Substitutions in a minibinder against a Leptospira hemerythrin HHE cation-binding domain protein

Target sequence: MQSEIYKRQNAGLKRLALELTRILRTESVEKRVSEVIDILASINAKFSEHIMTESNLILFEILPEIELRSTEFGFCERSSRNELKNQIRKYVTNWSLPSKILEKPESFVEDSNELVESLLLRLQKETDLLFPILGDPMLVSSEKI

Starting binder: MKELLKEFLEEYGDAIEDRLEAIEEAAKNPGNKKAYKRQIKQYDEFMKRAEEVIAKILKKIEEEE

Predicted complex (target, then binder):
């Protein structure tokens, strides 16, 4: 149940990130600035929810059964989770006003591309590395027990 | 057991800070009030569950003394 919720959250965040990218590349931001701000707020809120779901899975379901020791799992360590969560919050706060986006659209696009890249990379690592463990915690193929 | 206790205590502290942040975000962003209320409930549920595990770990450590 929690693992299925986690996977749905991952897919939802991927969709939001790609929707933001599409608007930035194919539409004038000035035409859709309100929609862009709504997307930013959704990414911030949904990522926070996603990270708490991940913390629950790690602490209550994964760590009791297996140890995550490989450096490839660094992305889901406490400090890495907090760092990206804070990065997203600061980005969304910085661009929370339509007038700022309209004043500095090139800076907004540059920051947005950087954020989307970080977010999508993290979400793909979840798919590649955590999803297999959530479905079968007994499979610890590359880990040192 | 002390290493696992440390993990839970650190995550518990994060939840306290994140809960305060969610309250602040809800005030700044009334259009998303429901989403932030859901997050605050999520933090409260996490903290309650973590308290139960922490208590069990502490009891087990005392039994080894």

The structures and binding outcomes described here were all predicted in silico rather than measured.

Round 1. Per the model, binding after E11D+Q39M+F46H moved sharply downward from the starting baseline, with no reliable pose. Binder E11 (helix 1) had formed a salt bridge with target R81. On binder helix 2, Q39 had hydrogen-bonded to the backbone of target A45, and F46 had rested against target M52, L59 and F60. A polar histidine may have suited that hydrophobic patch poorly, but the three effects could not be separated.

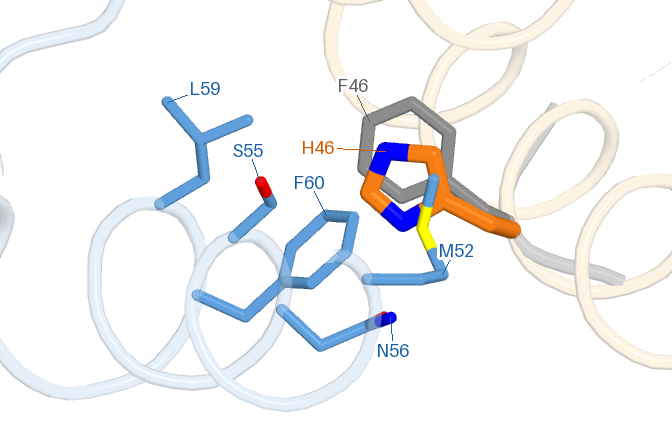
F46H overlaid on the earlier pose near target M52, L59 and F60, with the old side chain gray, the new one orange and target residues blue. The close-ups each come from a single predicted structure, whose polar contacts are dashed; only those that persist from model to model count as bonds in the text.

Round 2. R38Q was expected to weaken the complex greatly, and the model could not place the variant with confidence. Binder R38, on helix 2, had paired with target E49. Neutral glutamine could not form that salt bridge, which may have helped position the starting design.

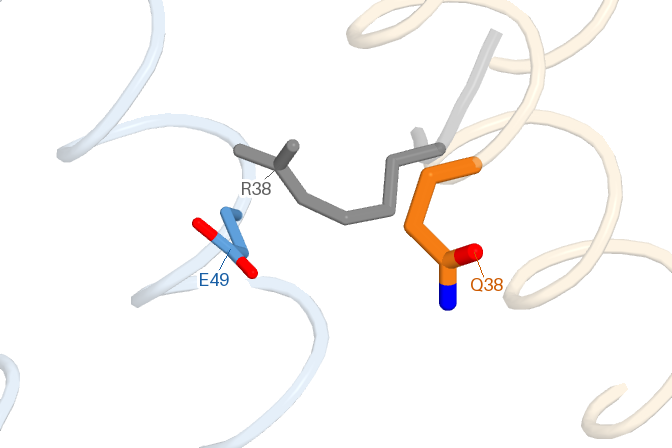
R38Q with target E49.

Round 3. Swapped into the baseline, Q42M+R49Q+V53I severely impaired predicted binding and left the pose uncertain. Binder Q42 had touched target E49 and M52 and hydrogen-bonded to target T53, a bond methionine was unlikely to replace. Binder R49 and V53, further along helix 2, had both leaned on target F60. Any of the three substitutions could have been responsible.

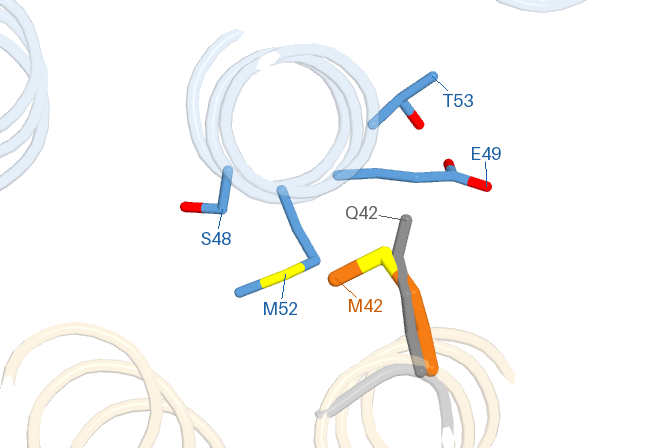
Q42M overlaid on the earlier pose near target E49, M52 and T53.

Round 4. Adding A15L+E21W+F46E made predicted binding far weaker, again without a dependable pose. Binder A15 had made no lasting contact, while E21 had formed a salt bridge with target R89. The variant removed that charge and put a carboxylate where binder F46 had met the hydrophobic patch, both plausible costs.

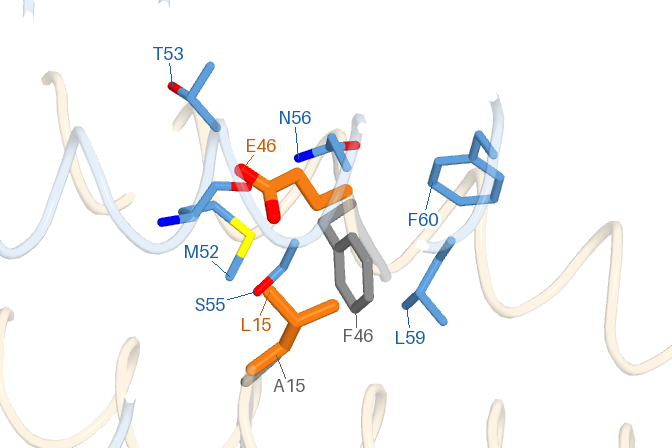
F46E+A15L overlaid on the earlier pose near target M52, L59 and F60.

Round 5. When introduced into the binder, Y36W greatly improved predicted binding. Binder Y36, on helix 2, had only grazed target N44 and A45, whereas tryptophan lay against both and reached S48. The larger ring probably covered this stretch of small and polar side chains more fully. Binder E24 also gained a salt bridge with target R89, and binder Q39 a hydrogen bond to target S48. This became the baseline.

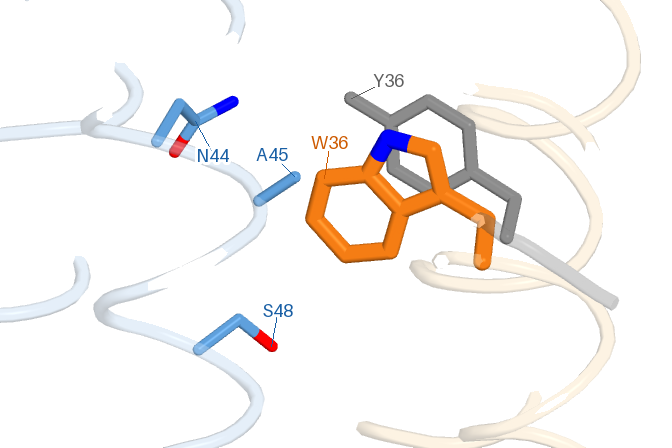
Y36W with target N44, A45 and S48.

Round 6. Computationally, the binder carrying Q39L bound much less favorably than the baseline. Binder Q39 had hydrogen-bonded to target S48 and the A45 backbone while contacting S48, E49 and M52. Leucine kept only the S48 contact. Binder N32 also lost target A45, and binder Y43 lost its hydrogen bond to target K85. In this setting, leucine apparently gave up polar bonds without gaining packing in return.

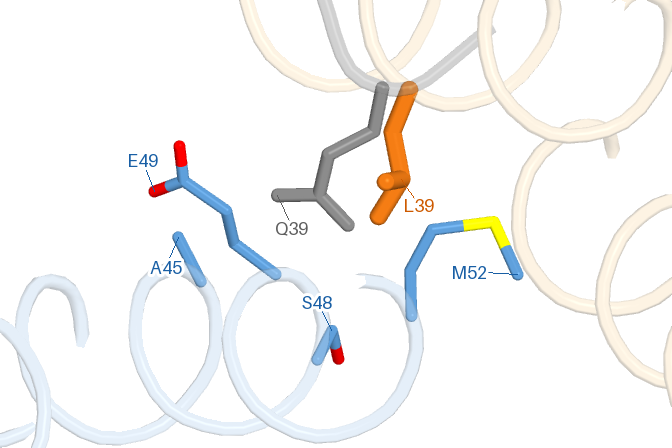
Q39L with target A45, S48, E49 and M52.

Round 7. Per the model, binding after N32L moved neither up nor down appreciably, and the baseline stayed. This binder loop residue traded contact with target A45 for A41. Binder E11 gained bonds to target S55 and R78, while the link from binder R38 to target E49 was among those lost. The changes may have balanced out, and that salt bridge appeared dispensable here despite round 2.

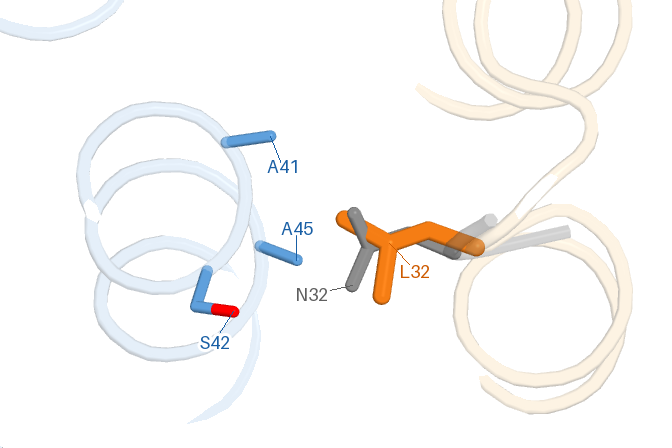
N32L with target A41, S42 and A45.

Round 8. E25Y+Y43L was expected to weaken the complex. On binder helix 1, Y25 lay against target R89 in place of the E25 salt bridge, and neighboring E24 lost its bridge to R89 too. Binder L43 still touched target M52 but could not hydrogen-bond to K85 as tyrosine had. Fewer polar partners for these basic residues were a possible cause.

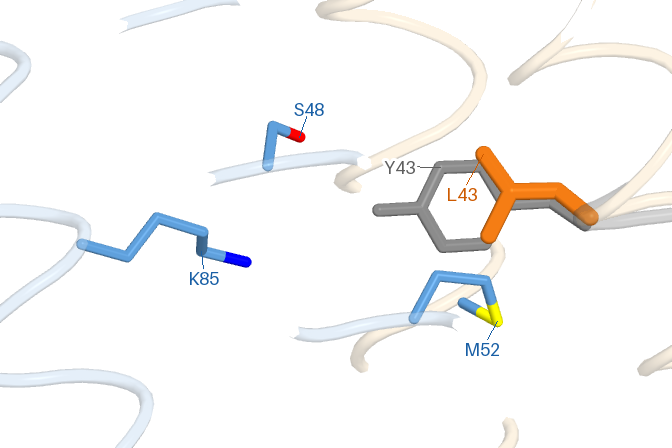
Y43L with target S48, M52 and K85.

Round 9. Swapped into the baseline, Q39Y+Q42E badly impaired modelled binding, and no trustworthy pose emerged. Binder Q39 had fitted against target A45, S48, E49 and M52, and binder Q42 against M52. Tyrosine may have been too bulky, or the new glutamate may have been repelled by target E49.

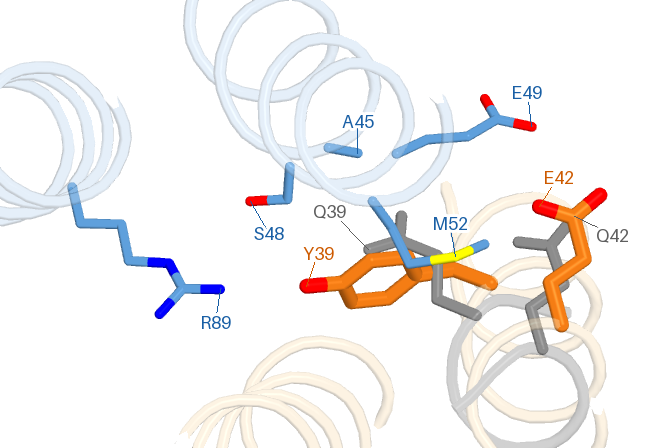
Q39Y+Q42E with target A45, S48, E49 and M52.

Round 10. Adding E25A+Q39F+Y43F made predicted binding much weaker. The binder adopted a different pose, in which none of the three new side chains held a steady contact. Together they had removed the groups that bonded to target R89, A45, S48 and K85, which may have helped set the original orientation.

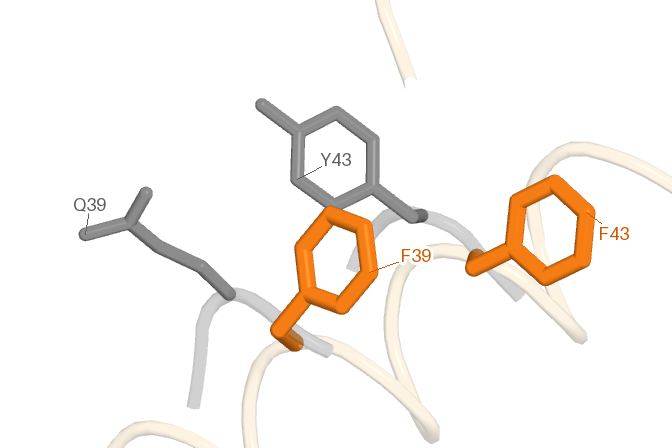
Q39F+Y43F with the old binder overlaid on the new pose and no target residue near enough to draw.

Round 11. When introduced into the binder, D18K+F46L+R49Y strongly impaired predicted binding and left no convincing placement. Binder D18 had paired with target K85, so lysine would have set like charges face to face. Binder F46 had contacted target L59 and F60, and binder R49 had contacted F60. Charge reversal and disturbed packing were both possible explanations.

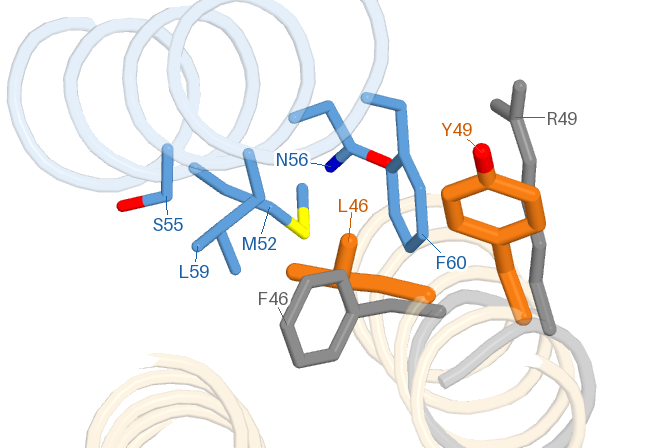
F46L+R49Y overlaid on the earlier pose near target M52, L59 and F60.

Round 12. Computationally, the binder carrying E24P bound far less favorably than the baseline. Binder E24 had formed a salt bridge with target R89, whereas proline made no lasting contact. Binder E25 also lost its bridge to R89, and E21 its packing there. Proline lacks a backbone amide hydrogen and may have distorted helix 1, outweighing new contacts with target S55.

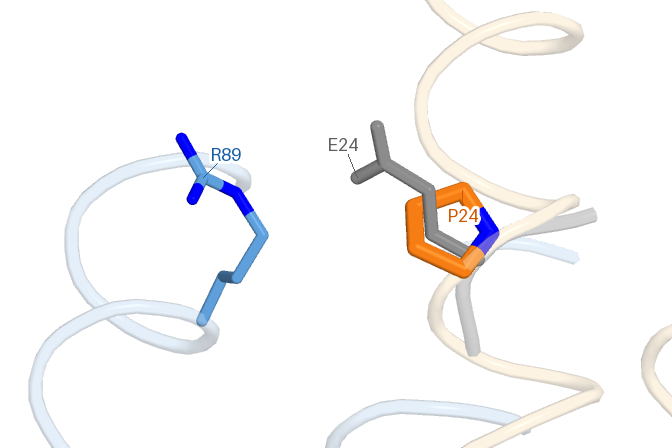
E24P with target R89.

Round 13. Per the model, binding after A35E+Q39L moved upward, and both substitutions entered the baseline. Binder A35 (helix 2) had made no steady contact, but glutamate touched target A45 and paired with K46, despite lying near the like-charged E49. Binder L39 now packed against target S48, E49 and M52, and binder Q42 gained a hydrogen bond to E49. Q39L alone had fared poorly on the same baseline in round 6, so E35 may have seated the helix in a way that let leucine fit. A35E was not tested alone.

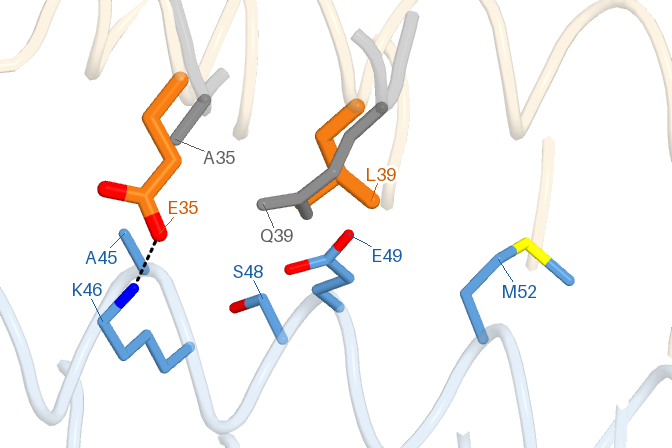
Q39L+A35E with target A45, K46, S48, E49 and M52.

Round 14. E35K+W36Y was expected to weaken the complex considerably. Binder K35 still touched target A45 but could not pair with the positive K46. Binder Y36 hydrogen-bonded to target N44 and touched A45, but lacked tryptophan's contact with S48. The charge reversal, the smaller ring or both could have contributed.

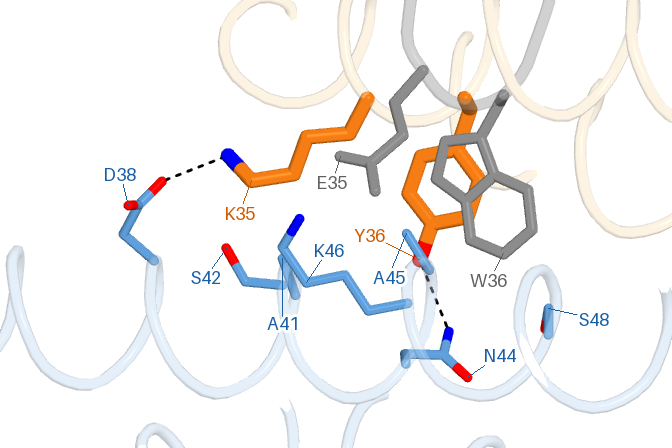
E35K+W36Y with target N44, A45, K46 and S48.

Round 15. Swapped into the baseline, E21I+Q42F+Y43F heavily impaired predicted binding. Binder I21 still touched target R89 but lacked glutamate's salt bridges to K85 and R89, and binder E24 lost its bridge as well. Binder F42 exchanged a hydrogen bond to target E49 for packing against M52 and T53, while binder F43 stayed on M52. The added nonpolar contact apparently did not repay the lost polar bonds.

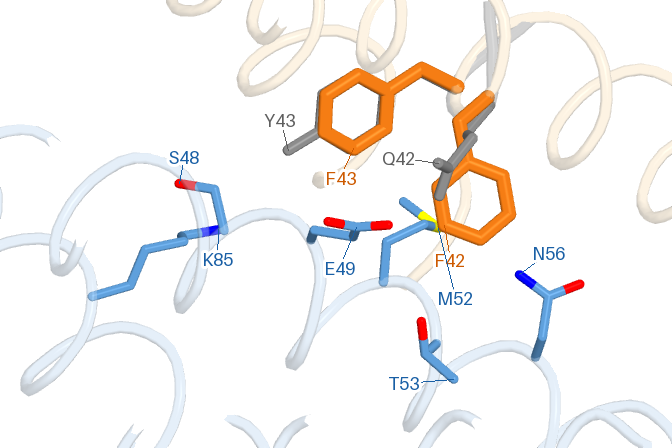
Q42F+Y43F with target E49, M52, T53 and K85.

Round 16. Adding E7L+F8Y+N32L made predicted binding tighter, and all three were carried forward. On binder helix 1, E7 had only brushed target L59, whereas leucine packed against it. Binder Y8 kept phenylalanine's contacts with target L59 and F60, reached L63 and hydrogen-bonded to the L59 backbone. Binder L32 settled on target A41, and binder E11 and D14 gained salt bridges to target R78 and R81, respectively. N32L had been neutral on an earlier baseline, hinting that the gain came from helix 1, though neither substitution there was isolated.

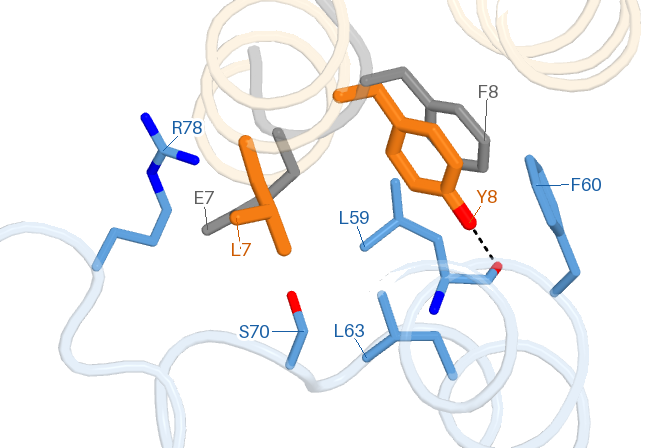
F8Y+E7L with target L59, F60 and L63.

Round 17. When introduced into the binder, Y8F+W36Y had little effect on predicted binding, and the baseline stayed. Binder F8 lost the backbone hydrogen bond and target L63, and binder Y36 touched only target A45. The two salt bridges gained in round 16 also disappeared. New contacts, from binder K6 to target F75 and from binder L7 to target G74 and F75, may have compensated. Neither Y8 nor W36 looked essential here, which cast more suspicion on E35K in round 14.

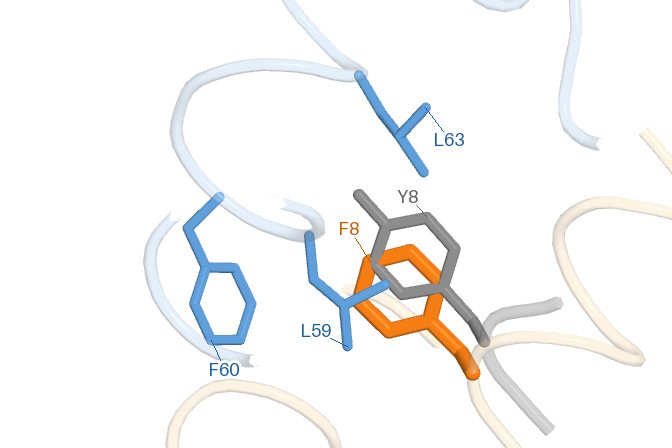
Y8F with target L59, F60 and L63.

The best design overall came from round 16 and carried E7L+F8Y+N32L+A35E+Y36W+Q39L. It was predicted to bind far better than the start, with a confidently modelled interface.

Final binder: MKELLKLYLEEYGDAIEDRLEAIEEAAKNPGLKKEWKRLIKQYDEFMKRAEEVIAKILKKIEEEE

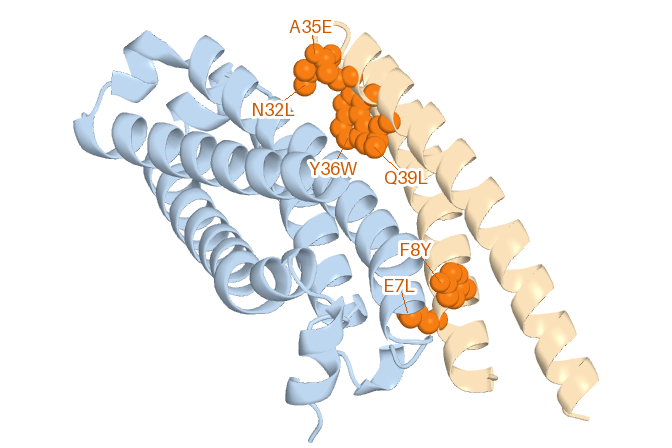
The final complex, with the target pale blue, the binder pale orange and the side chains that differed from the start as orange spheres.

The predictions favored a binder that covered the target's hydrophobic M52, L59, F60 and L63. Leucine at binder position 7 and aromatic rings at 8, 43 and 46 did this, with binder R49 and V53 flanking target F60. Every variant that replaced F46 fared much worse, though always alongside other substitutions.

They also favored acids at binder positions 10, 11, 14, 18 and 21, facing the target's basic R78, R81, K85 and R89, and arginine at 38 opposite target E49. Around target N44, A45 and S48, binder position 36 was best served by tryptophan, although tyrosine was tolerated in one later combination. Position 39 suited glutamine, or leucine when accompanied by E35, even though the salt bridge from E35 to target K46 was not among the final model's contacts.

The changes to avoid, per the model, were proline within helix 1, loss of R38 and leucine at 39 without E35. Less certainly, because they were tested only in combination, the predictions also disfavored aromatic rings at 39, polar side chains at 46, and neutralizing or reversing the acids that faced the target's lysines and arginines.